The target is a replicase from the Terrabacteria group.

Target sequence: MKLIYGDCGSGKTKQILELSCKTKTPILCESDQRKQRLLEKAKGYGINIPIPIVYTEGCEGRDVLVDDPKRLLEAMLHANLVGLTVNVPTDDVTKL

Starting antibody Fv, numbered sequentially along each chain: VH: QVQLQESGPGLVKPSETLSLTCTVSGGSMSNLRWSWVRQPPGKGLEWIGYISDSGITNYNPSLKSRLTISVDMSKSQFSLTLSSATAADTAVYYCARLRRDYVLGELDYWGQGTLVTVSS VL: DIVMTQSPLSLPVTPGEPASISCRSSQSSDDLDEPARRAWYLQKPGQSPQLLIYLDDERASGVPDRFSGSGSGTDFTLKISRVEAEDVGVYYCMQDYVGLYTFGQGTRLEIK

Computed backbone of the complex, before any changes:
Amino acid sequence: MKLIYGDCGSGKTKQILELSCKTKTPILCESDQRKQRLLEKAKGYGINIPIPIVYTEGCEGRDVLVDDPKRLLEAMLHANLVGLTVNVPTDDVTKL
Amino acid sequence: QVQLQESGPGLVKPSETLSLTCTVSGGSMSNLRWSWVRQPPGKGLEWIGYISDSGITNYNPSLKSRLTISVDMSKSQFSLTLSSATAADTAVYYCARLRRDYVLGELDYWGQGTLVTVSS
Amino acid sequence: DIVMTQSPLSLPVTPGEPASISCRSSQSSDDLDEPARRAWYLQKPGQSPQLLIYLDDERASGVPDRFSGSGSGTDFTLKISRVEAEDVGVYYCMQDYVGLYTFGQGTRLEIK
Repeated sequence: MKLIYGDCGSGKTKQILELSCKTKTPILCESDQRKQRLLEKAKGYGINIPIPIVYTEGCEGRDVLVDDPKRLLEAMLHANLVGLTVNVPTDDVTKL
Repeated sequence: QVQLQESGPGLVKPSETLSLTCTVSGGSMSNLRWSWVRQPPGKGLEWIGYISDSGITNYNPSLKSRLTISVDMSKSQFSLTLSSATAADTAVYYCARLRRDYVLGELDYWGQGTLVTVSS
Repeated sequence: DIVMTQSPLSLPVTPGEPASISCRSSQSSDDLDEPARRAWYLQKPGQSPQLLIYLDDERASGVPDRFSGSGSGTDFTLKISRVEAEDVGVYYCMQDYVGLYTFGQGTRLEIK
């Protein structure tokens, strides 16, 4: 699993859109509104991405990327996420 | 360096279960997927399926009804069972690593392969 | 359902000459809804397959730059700019189509 982190406005969404395009991997998101915003941002950057998947549509067996995992998990669980850990090799981490 | 090695019976009787184990050494199984591929004698490659380190499976639809892939992280092993074996299941069976998710490619490390013959 | 068709099936080549292998997938033309990822493998005589190209055109680690991949839509190609004796074997294309992995039938490359 690749991890990209950084402050608000650091370019995380642009990087995940570029990764979605390069690796042909759809972004999994919490809502149709988020899906449309991602498509609009990708168009504004001039990059073609696979169509994002809303989690309610199902993605069994698919490779996916996630932008803003807190929002996705809170939507799925109807709970407030206050912390998380990730087990990822250092070479697969990007700080922005 | 990562190494994969297949093991299991080389001869299986028709209608019995084909069973193989792949042992992974020289690296971690975490954050990776572990695949089986087969090759009938003199023929091409056929993808069987994979299992992730978290237990997510993906099977070739033509085999799915007879197929089970499992992983044992504590033993650094993953296994294949194919029930109701027929002569069509005679092949060299390879285990292979599906690279660290999407970034570096498909099946990057392969075992040496083991021939399994289904015969009376 | 999906058939991967390679051409040619047999490819005799003089050492030092270029070679080209094509692969075509039978699924309908590409939709961003269902993207496909393509790879190339080489199986040398008596050996296990080895990865050459992934994500259509990326070379795997240790693969010489005389190997290149390209393609668009349902058609993709492996090129070898200058064939060497060590390149002998069977080449397989492979496609990951929304989690369905399919190999081509193979192309045997031989030195003539």

All structures and binding effects described here are computed, not measured.

The first design makes the change L55T in light CDR-L2, and its predicted binding is far weaker than that of the starting antibody, our initial reference. Light L55 rests against target T23. With the smaller, more polar threonine, no reliable binding arrangement emerges, which suggests that the leucine's nonpolar bulk matters.

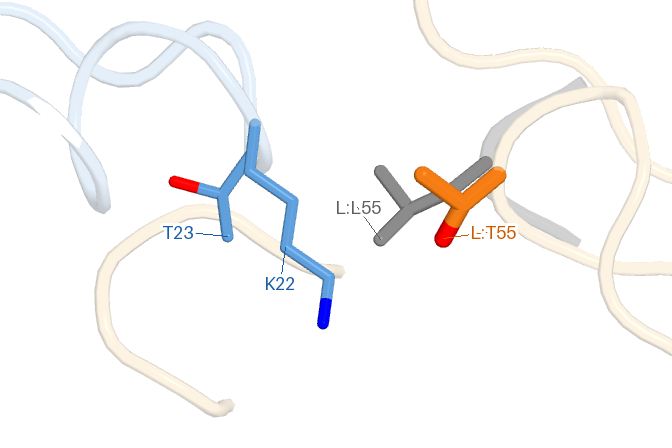
Light L55T laid onto the reference pose near target K22 and T23, with the old side chain gray, the new one orange and target residues blue. Throughout, dashed lines are the polar contacts of just the one model drawn; the text follows the consensus of the predictions, so the two can differ.

Light R37Y, in CDR-L1, ranks far worse. The arginine hydrogen-bonds to target T25 and the backbone of T23, lies against K24 and forms a salt bridge with D63. Tyrosine has neither its charge nor its several hydrogen-bond donors, a likely reason the variant cannot be placed with confidence.

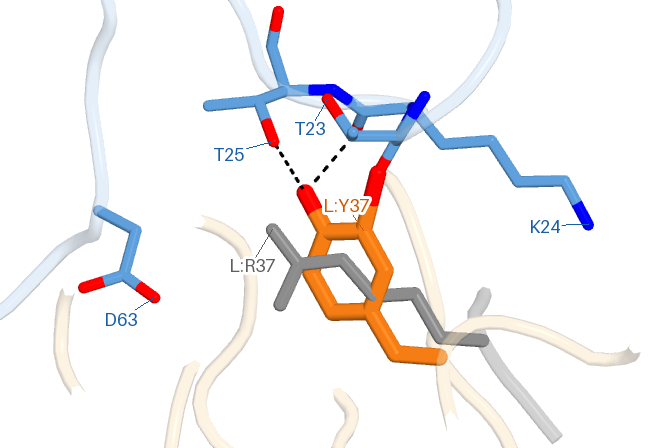
Light R37Y beside target T23, K24, T25 and D63.

Heavy D101Q, in CDR-H3, is predicted to be damaging. The aspartate hydrogen-bonds to the backbone of target M1, while glutamine finds no lasting partner. A carboxylate may suit the start of the target chain better than a neutral amide does.

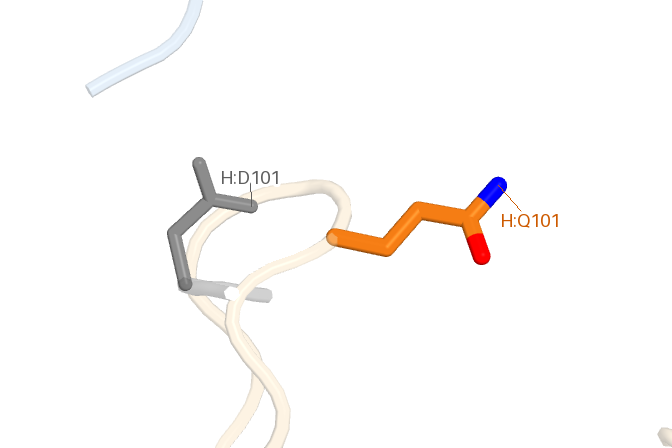
Heavy D101Q, with the old binder laid onto the new pose and no target residue near enough to draw.

With light R37E, predicted binding is much weaker. The charge reversal would put an acid where arginine pairs with target D63, and it removes the donors that serve T23 and T25. Repulsion is plausible, although the modelled complex is too uncertain to show it.

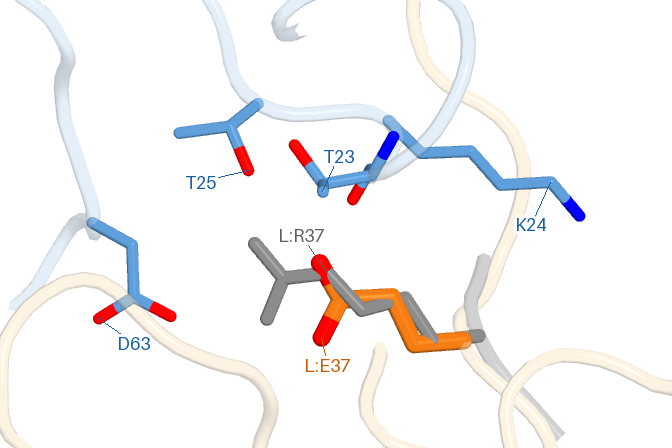
Light R37E laid onto the reference pose, with target T23, K24, T25 and D63.

Light D56N, in CDR-L2, ranks worse. The aspartate forms a salt bridge with target K24, and the asparagine variant has no dependable placement. Because the two side chains are nearly the same shape, the lost charge is the likely cause.

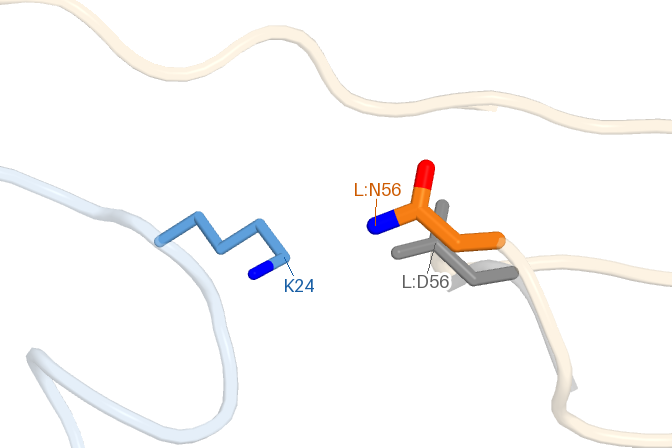
Light D56N next to target K24.

Heavy N31Q, in CDR-H1, is predicted to be tolerated, ranking about level with the reference. The longer amide keeps the hydrogen bond to the backbone of target N87, adds one to the backbone of M1 and touches P89. Extra contacts need not improve a design, and the starting antibody remains the reference.

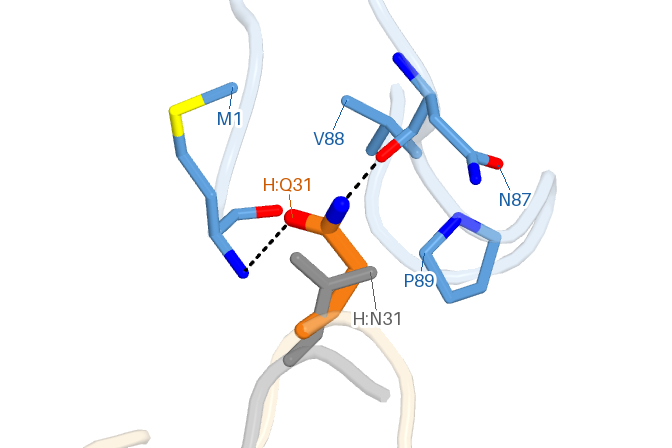
Heavy N31Q among target M1, N87, V88 and P89.

The next design combines light L32F in CDR-L1 with light L55F, and it ranks far worse. In the reference, light L32 shares a backbone-to-backbone hydrogen bond with target I51, and light L55 meets target T23. The variant yields no trustworthy pose. A rigid ring might crowd either site, but the two effects cannot be separated.

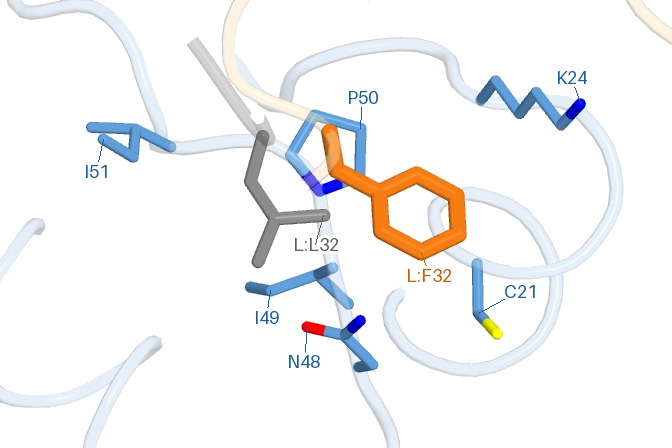
Light L32F with target C21, K24 and N48 through I51.

Light E34Y, in CDR-L1, makes predicted binding stronger. The glutamate has no stable contact with the target, whereas tyrosine lies against target R62. An aromatic ring offers a broad surface to arginine's long chain and flat charged group, which may explain the gain. This design becomes the reference.

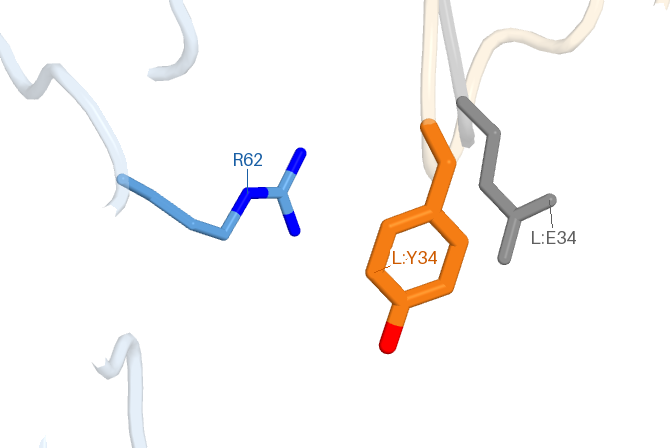
Light E34Y beside target R62.

Light D33L, one position earlier, leaves the ranking about the same. The hydrogen bond to target R62 uses the binder's backbone and survives the swap. Leucine adds a contact with target I51, while heavy Y102 loses its contact with target T23. These may offset each other, and the change is not kept.

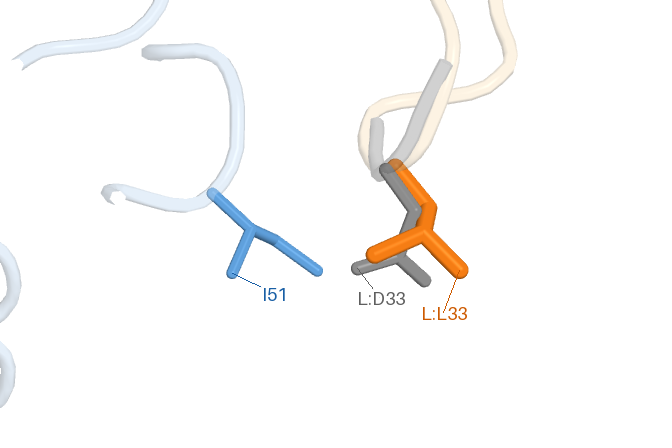
Light D33L near target I51.

Predicted binding is weaker with light L55V. Valine still touches target T23, but heavy Y102 no longer does. Valine and threonine are both shorter than leucine and branch close to the backbone, so that shape seems a poor fit here. Valine's nonpolar character may explain its milder penalty, although the references differ.

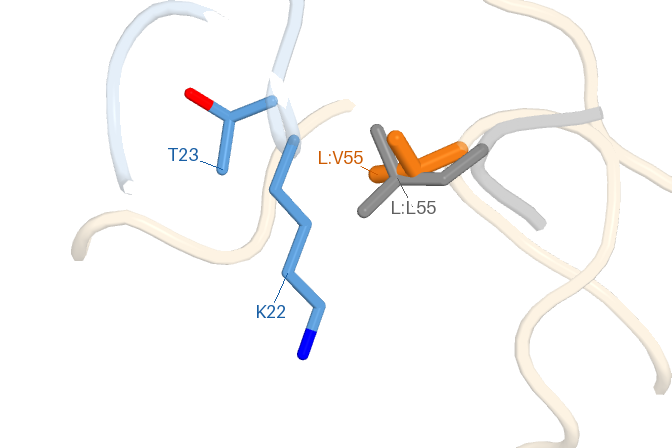
Light L55V with target K22 and T23.

Light Y34F is predicted to be tolerated, with no clear gain. Phenylalanine rests on target R62 as tyrosine does, suggesting that the ring supplies the benefit and the hydroxyl is dispensable. The reference keeps tyrosine.

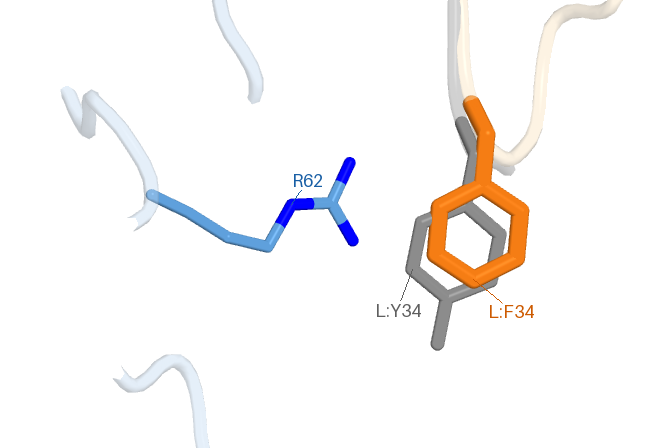
Light Y34F beside target R62.

Light R37L is predicted to be severely damaging, and the model cannot settle on how it binds. Leucine might imitate the arginine's nonpolar contact with target K24, but its side chain cannot bond to T23, T25 or D63. Aromatic, acidic and aliphatic replacements all rank far worse, pointing to a need for arginine's polar network.

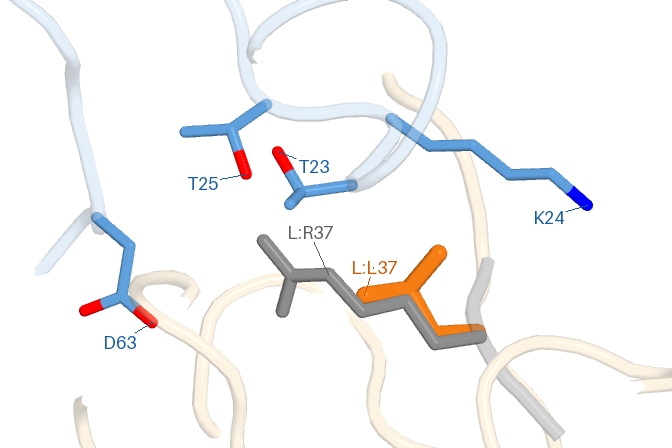
Light R37L among target T23, K24, T25 and D63.

Heavy Y102K, in CDR-H3, leaves predicted binding essentially unchanged. Tyrosine contacts target K2, L19 and T23, while lysine only grazes T23, and light L32 also loses contact with target P50. The ring's contacts apparently contribute little overall. The reference stays as it is.

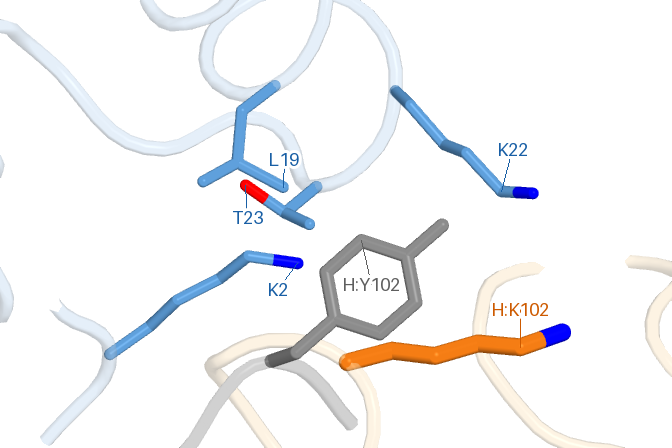
Heavy Y102K with target K2, L19, K22 and T23.

Heavy Y50K, in CDR-H2, is predicted to be advantageous. Tyrosine just brushes target G61, and lysine has no persistent target contact. Elsewhere, heavy Y102 parts from target K2 and light L32 from target P50. These contacts do not explain the improvement. The design, which also carries light Y34, is the new reference.

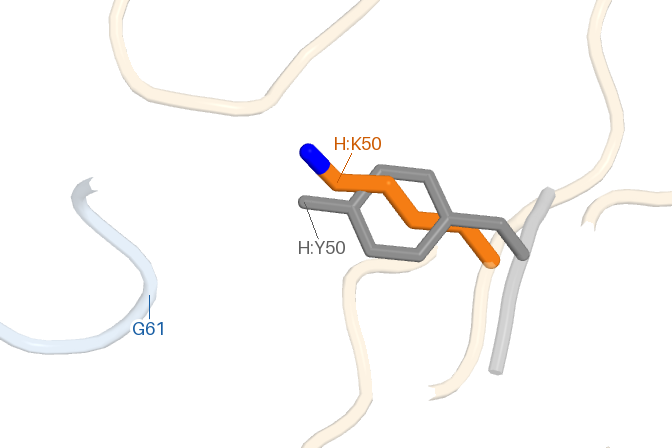
Heavy Y50K near target G61.

Heavy R100K and Y102M, together in CDR-H3, rank about even with the reference. Lysine gives up the arginine's salt bridge to target D92, and methionine touches target L19 in place of the tyrosine's contact with M1. Meanwhile, heavy S30 gains a hydrogen bond to target N87, and heavy N31 settles against target M1 and P89. The gains may balance the losses, and neither change is carried forward.

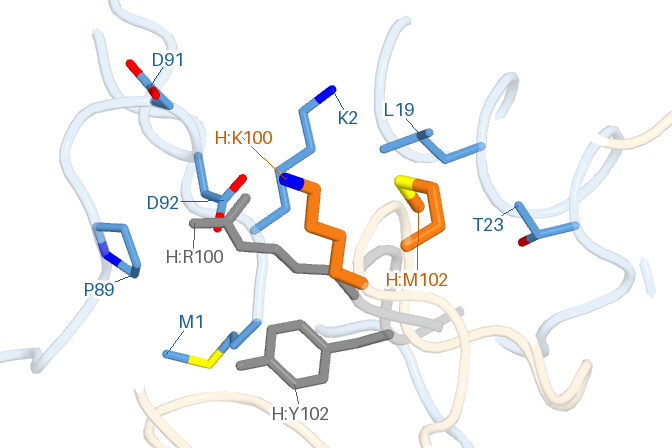
Heavy R100K and Y102M with target M1, K2, L19, T23, P89, D91 and D92.

Pairing light L32R with light D33E in CDR-L1 gives stronger predicted binding. Arginine retains the leucine's backbone hydrogen bond and packing with target I51, and adds hydrogen bonds to target N48 and the backbone of I49. Glutamate preserves the backbone bond to target R62, and heavy R100 gains a contact with target P89. The arginine's reach and donors offer a plausible explanation, but neither change is tested alone. Both enter the reference.

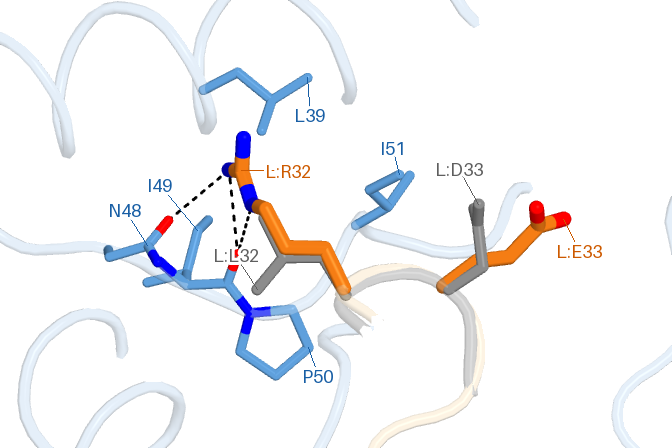
Light L32R and D33E with target L39 and N48 through I51.

Light E58Y, in CDR-L2, is predicted to be neutral. A salt bridge with target K22 gives way to tyrosine lying against the same lysine, and heavy R100 loses its contact with target P89. Lysine has both a charged tip and a nonpolar stem, so either partner may serve. The reference keeps glutamate.

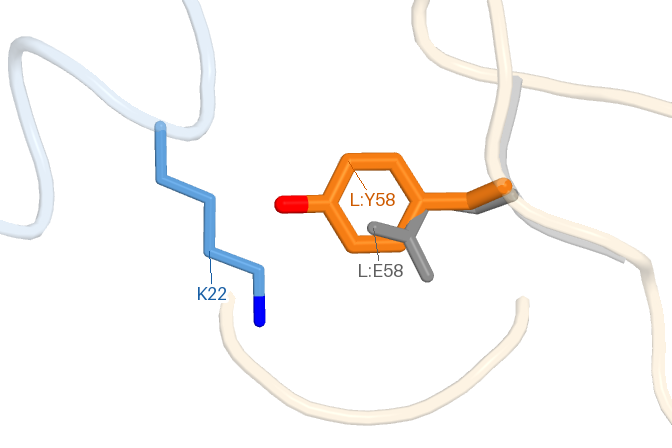
Light E58Y next to target K22.

The best design overall carries heavy Y50K and light L32R, D33E and E34Y. It ranks far better than the start, and its interface is predicted with moderate confidence.

Final sequence: VH: QVQLQESGPGLVKPSETLSLTCTVSGGSMSNLRWSWVRQPPGKGLEWIGKISDSGITNYNPSLKSRLTISVDMSKSQFSLTLSSATAADTAVYYCARLRRDYVLGELDYWGQGTLVTVSS VL: DIVMTQSPLSLPVTPGEPASISCRSSQSSDDREYPARRAWYLQKPGQSPQLLIYLDDERASGVPDRFSGSGSGTDFTLKISRVEAEDVGVYYCMQDYVGLYTFGQGTRLEIK

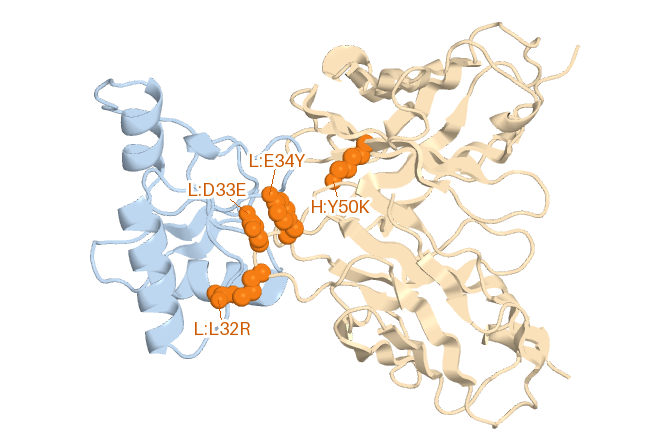
The whole final complex, with the target pale blue, the binder pale orange and the side chains that differ from the start as orange spheres.

The predictions favor a binder whose light chain holds target T23 to T25 and D63. That means arginine at light 37, a negative charge at light 56 facing target K24, and leucine at light 55 against target T23. They also favor an aromatic ring at light 34 against target R62, and light R32 with E33 as a pair, the arginine reaching target N48 and I49. On the heavy chain, aspartate is preferred to glutamine at 101, and lysine to tyrosine at 50, the latter for no evident structural reason.

Heavy 31, 100 and 102 and light 33 and 58 appear more permissive, though heavy 100 is varied only in a pair. The changes to avoid are replacing light R37, neutralizing light D56 or heavy D101, shortening light L55, and placing phenylalanine at light 32 and 55 together.